The target is a secreted peptidase inhibitor from Streptomyces: MMWKRIFATSAATLTLLGGSMLATAAPAQADGTCPSNALCIWDSTSFGGLRILTRSTNTCFNMGKFDFGYIRSYDNNLSVNGYVHNYAGSGVWYQARTLPAGGFSSDIGVPGLGGLAEDWVCMGSADLSDFVY

The starting binder was a 121-residue nanobody: QVQLQESGGGLVQAGGSLRLSCTYSGQISSIDAIGWFRQAPGKERETVATIFLNLDVTQYADAVKGRFTISRDNAKDTVYLEMNSLKPEDTAVYYCASLLKGGTAAEYSNWGQGTQVTVSS

The site spanned the target's residues F47 to F68. The binder's CDR2 and neighbouring framework ran alongside the target strand carrying R51 to T54, while CDR1 and CDR3 approached a helical turn at the target's G64 and K65 and the loop after it. Numbering is sequential along each chain rather than by an antibody scheme. All structures and binding effects here were computed, not measured, and may be mistaken.

## Round 1: D32→N

The D32→N variant was predicted to bind far less tightly than the starting design. In CDR1, D32 had formed a salt bridge with the target's K65. Asparagine keeps the shape but drops the charge, and the variant had no reliable placement on the target, suggesting that the charge mattered.

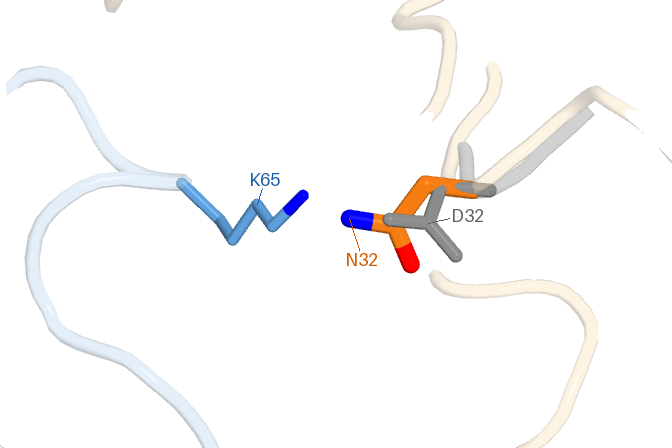
D32→N laid onto the earlier pose beside the target's K65, with the old side chain gray, the new one orange and the target blue. Throughout, dashed lines are the polar contacts of just the one model drawn; the text goes by what most predictions agree on, which may be fewer bonds.

## Round 2: L100→G

When L100→G was introduced in CDR3, the modelled complex was tighter. Both leucine and glycine only grazed the target's K65, so the contacts do not explain the gain. Glycine may have let the loop bend more comfortably. This variant became the working design.

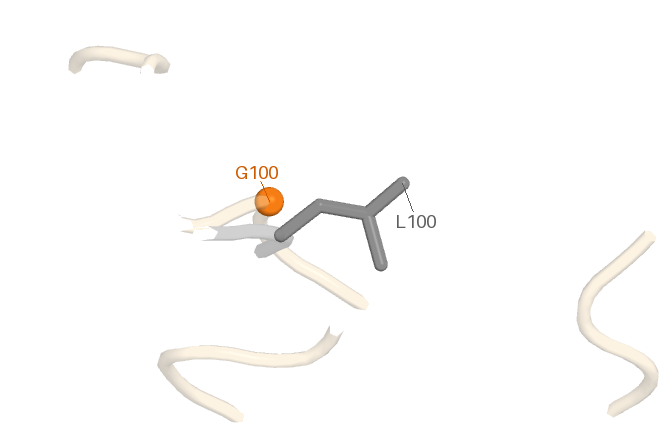
L100→G, with no target residue near enough to be drawn.

## Round 3: D56→K

In the predictions, D56→K appeared to compromise binding severely. This CDR2 residue had hydrogen-bonded through its backbone to the target's T54, and with lysine no convincing complex emerged. A longer, positive side chain may have been a poor neighbour for the target's R55.

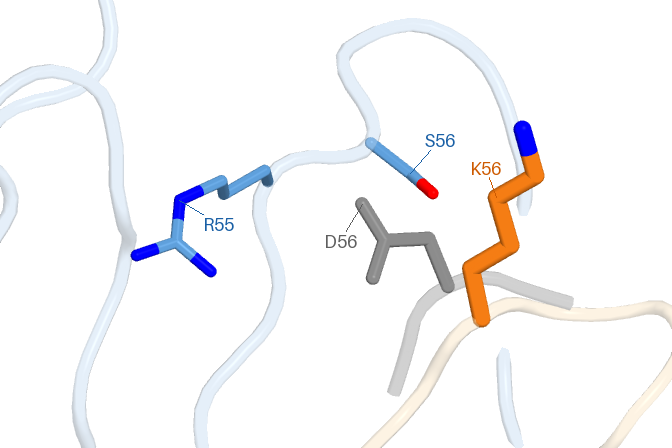
D56→K laid onto the earlier pose, with the target's R55 and S56.

## Round 4: D32→N

The computed call for D32→N, this time on the design carrying G100, was a large loss. Once again, removing the salt bridge to the target's K65 left the binding position uncertain. The CDR3 change had not made the charge dispensable.

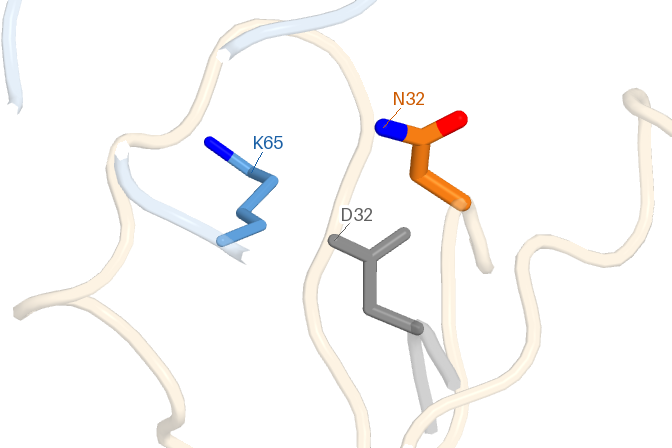
D32→N beside the target's K65.

## Round 5: D56→E

Next came D56→E, which was predicted to hurt binding badly. The backbone hydrogen bond to the target's T54 gave way to one with L53, and the glutamate leaned against L53 and formed a salt bridge with the target's R55. Meanwhile, the binder's L55 lost touch with the target's T59. Keeping the charge was not enough, perhaps because the longer side chain rearranged this part of CDR2.

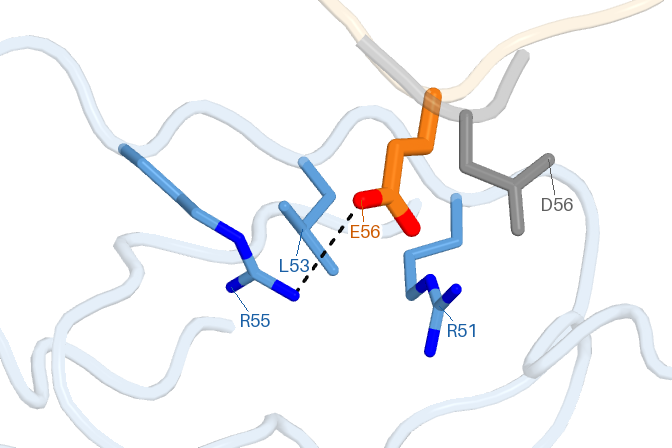
D56→E, with the old binder laid onto the new pose near the target's R51, L53 and R55.

## Round 6: A105→R

As a result of A105→R, much predicted affinity was lost. This CDR3 alanine had shared a backbone hydrogen bond with the target's G64 and nestled against F66 and D67. Arginine kept all of that and added a hydrogen bond to the backbone of the target's F66. The contacts therefore do not account for the loss, though fitting a bulky, charged group here may have been costly.

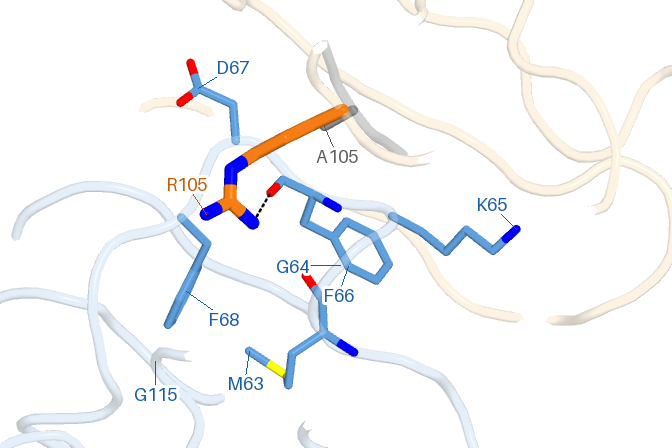
A105→R with the target's M63 to F68 and G115.

## Round 7: F52→K

The F52→K variant was expected to bind far more weakly than the working design. The CDR2 phenylalanine had rested against the target's K65 and F66, and without it the binder had no dependable pose. Lysine probably both removed a broad, nonpolar surface and put a positive charge next to the target's own.

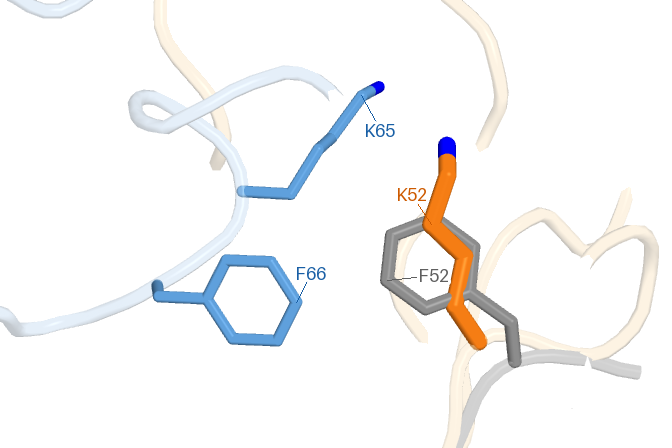
F52→K laid onto the earlier pose, with the target's K65 and F66.

## Round 8: L99→D

With L99→D in CDR3, the predicted complex was much weaker. Leucine had lain against the target's K65, and the aspartate variant could not be placed with confidence. An acid beside a lysine sounds attractive, but lysine also has a long hydrocarbon stem, which leucine was probably well shaped to cover.

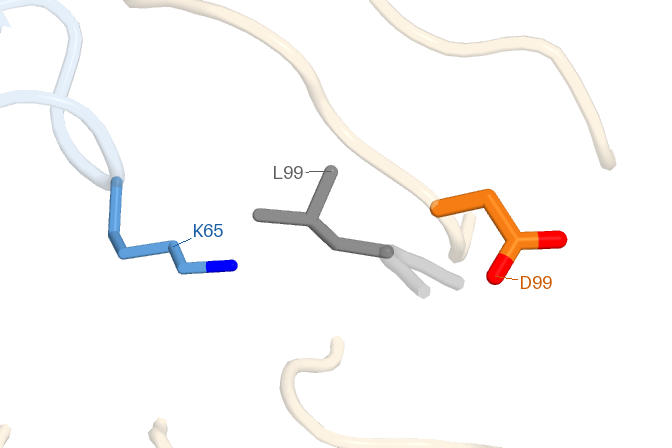
L99→D laid onto the earlier pose, beside the target's K65.

## Round 9: Q59→N

By the calculations, Q59→N appeared to weaken binding sharply. This CDR2 glutamine had contacted the target's I52 and F66 and hydrogen-bonded to the backbone of D67. Asparagine offers the same amide on a chain one carbon shorter, yet it gave no trustworthy pose. The position seemed to need the extra reach.

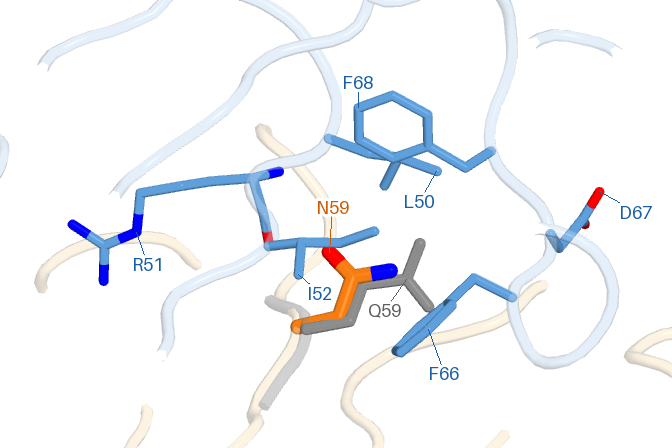
Q59→N with the target's L50 to I52 and F66 to F68.

## Round 10: D56→P

The predicted verdict on D56→P was a heavy loss. Proline kept the backbone hydrogen bond to the target's T54, but the binder shifted on the target. With lysine, glutamate and proline all faring poorly, aspartate's particular combination of short reach, negative charge and an unconstrained backbone seemed to suit this spot.

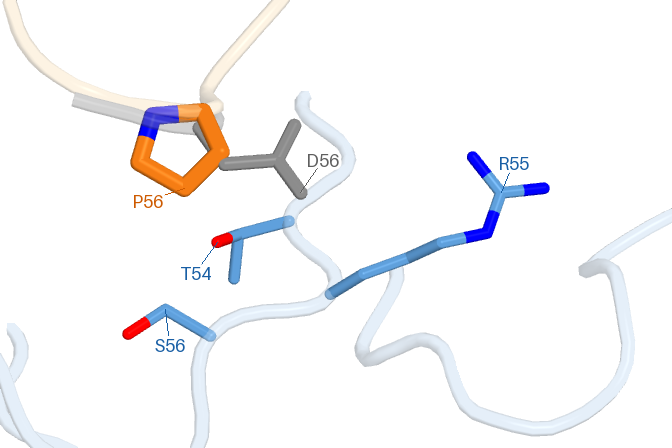
D56→P with the target's T54, R55 and S56.

## Round 11: A105→D

Then came A105→D, which did great harm to predicted binding. Alanine had fitted against the target's G64, F66 and D67, whereas aspartate left no well-defined complex. Repulsion from the target's D67 may have contributed. Since arginine had also fared badly, though, the simpler inference was that this position preferred something small and uncharged.

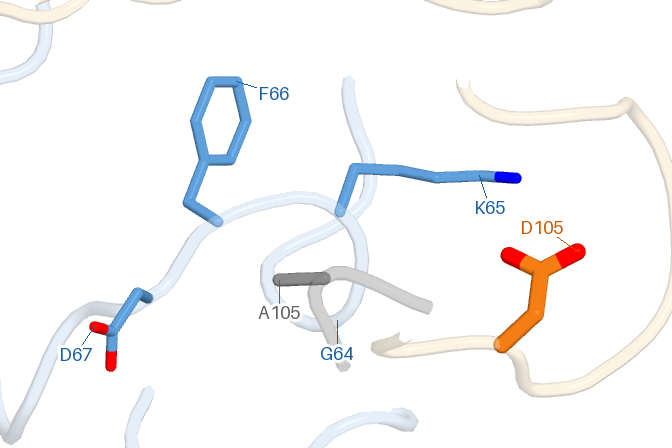
A105→D laid onto the earlier pose, with the target's G64 to D67.

## Round 12: A33→I

Through A33→I, the binder gained predicted affinity. The CDR1 alanine had made no lasting contact, but isoleucine reached the target's K65, plausibly adding nonpolar cover for its stem right beside the salt bridge from the binder's D32. The gain came even though the binder's L55 gave up a contact with the target's F61. I33 joined G100 in the working design.

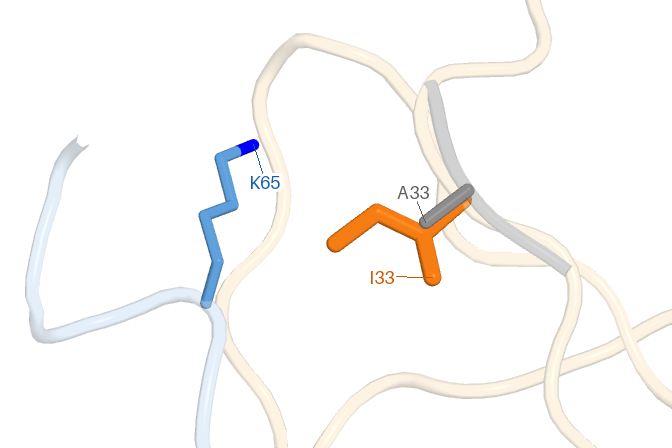
A33→I beside the target's K65.

## Round 13: G103→S

The G103→S variant was modelled as binding less tightly than the working design. Serine preserved this CDR3 residue's backbone hydrogen bond to the target's K65. However, the binder's A106 took over from A105 in bonding to the target's G64 and touching F66 and D67. The loop had slipped by a residue, which suggested that glycine's flexibility supported the better arrangement.

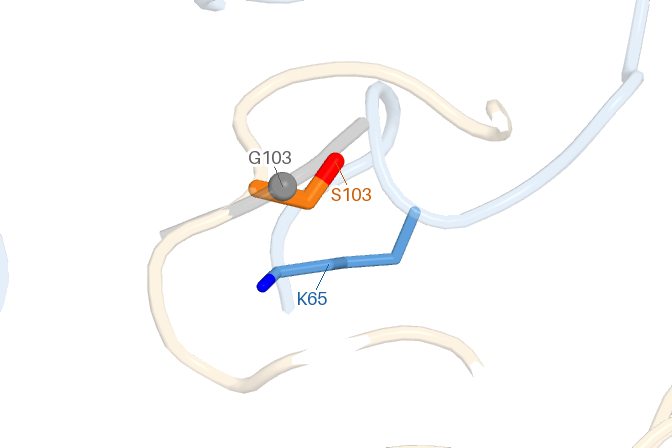
G103→S beside the target's K65.

## Round 14: Y108→L

When Y108→L was made in CDR3, the computed complex was weaker. Tyrosine had only brushed the target's K65, and leucine made no steady contact. Elsewhere, the binder's V57 picked up the target's T54, while the binder's A105 lost the target's D67. The ring may have helped mainly by holding CDR3 in shape.

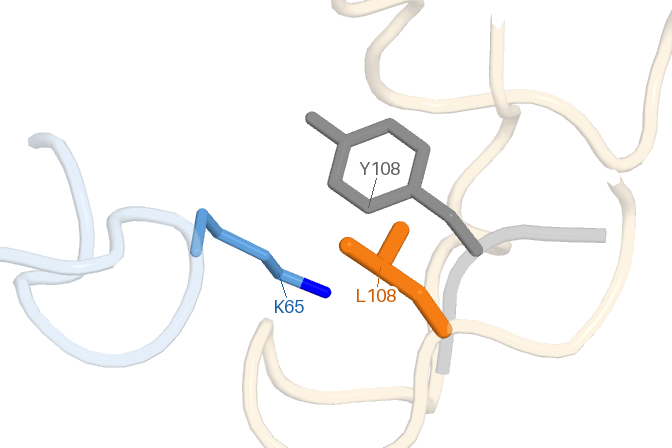
Y108→L near the target's K65.

## Round 15: Q59→E

In the model, Q59→E appeared to be roughly neutral. Glutamate lay against the target's I52 and F66, just as glutamine did in the working design, where the earlier hydrogen bond to D67 was no longer seen. Set beside the asparagine result, this suggested that length mattered more here than the amide. The working design kept Q59.

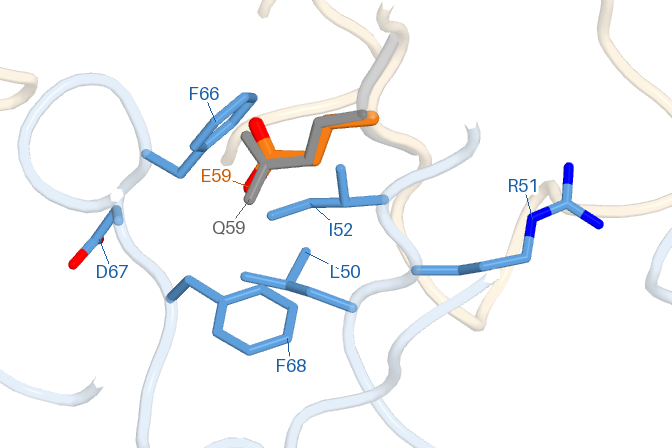
Q59→E with the target's L50 to I52 and F66 to F68.

## Round 16: L99→F

The computed call for L99→F was a steep loss. Leucine's contact with the target's K65 gave way to a complex with no settled pose. Phenylalanine is also hydrophobic, so that property alone was insufficient. Together with the aspartate result, this pointed to a space fitted to leucine's size and shape.

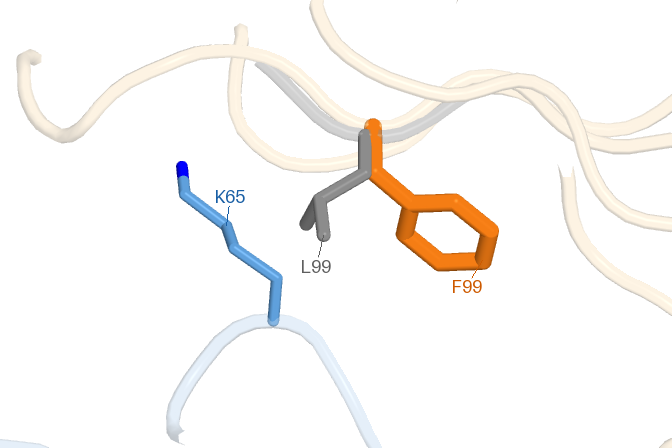
L99→F laid onto the earlier pose, beside the target's K65.

## Round 17: T58→M

The substitution T58→M in CDR2 was predicted to help binding. Methionine kept threonine's backbone hydrogen bond with the target's L53 and added side-chain contact with that leucine, a natural partner for a flexible, nonpolar chain. Nearby, the binder's D56 gained a hydrogen bond to the backbone of the target's R55, and the binder's V57 met the target's T54. CDR2 seemed to sit more snugly, and M58 was kept.

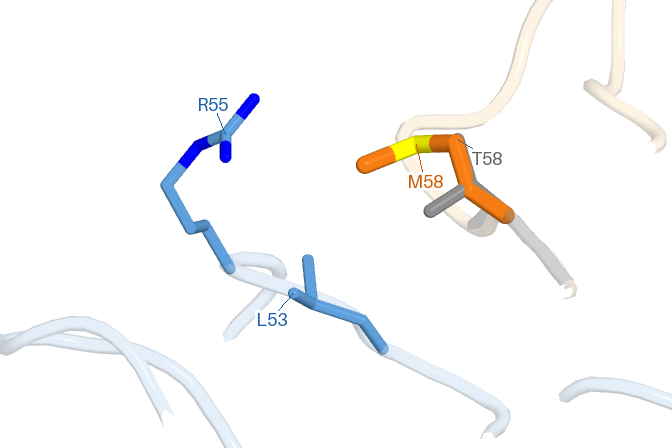
T58→M with the target's L53 and R55.

## What this target wants

The best design combined A33→I, T58→M and L100→G. It was predicted to bind far better than the start, with a confidently modelled interface: QVQLQESGGGLVQAGGSLRLSCTYSGQISSIDIIGWFRQAPGKERETVATIFLNLDVMQYADAVKGRFTISRDNAKDTVYLEMNSLKPEDTAVYYCASLGKGGTAAEYSNWGQGTQVTVSS

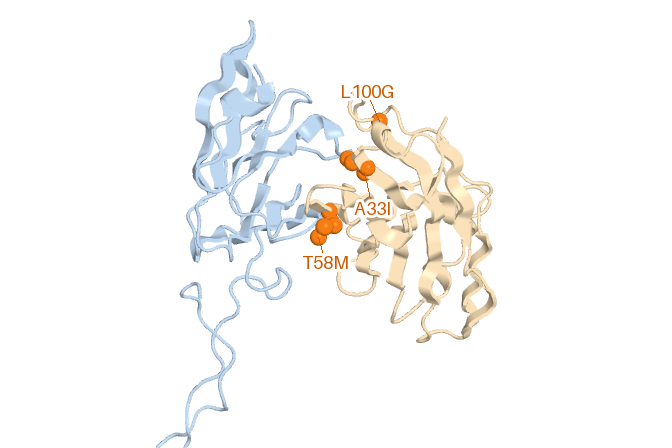
The final complex, with the target pale blue, the binder pale orange and side chains that differ from the start as orange spheres.

The predictions favored a binder that surrounds the target's K65. That meant a negative charge at binder position 32, with nonpolar cover from I33, F52 and L99. In the final model, the binder's G100, K101 and G103 also hydrogen-bonded to that lysine through their backbones. Glycine was preferred at 100 and 103, tyrosine at 108, and a small, uncharged alanine at 105, against the target's G64, F66 and D67.

The other anchor was the target's strand, where the binder's M58 and Y60 paired backbone to backbone with L53 and R51. Here the predictions favored methionine at binder position 58 to cover the target's L53, and a side chain of glutamine or glutamate length at 59 to reach the target's I52 and F66. At 56 they favored aspartate, which ended in a salt bridge with the target's R55.

They argued against neutralizing the binder's D32, putting lysine at 52, aspartate or phenylalanine at 99, or a charge at 105, shortening 59, and lengthening or stiffening 56. An extra polar contact was no guarantee of improvement. The predicted gains came from adding nonpolar side chains next to existing anchors and from trimming a leucine that had hardly engaged the target.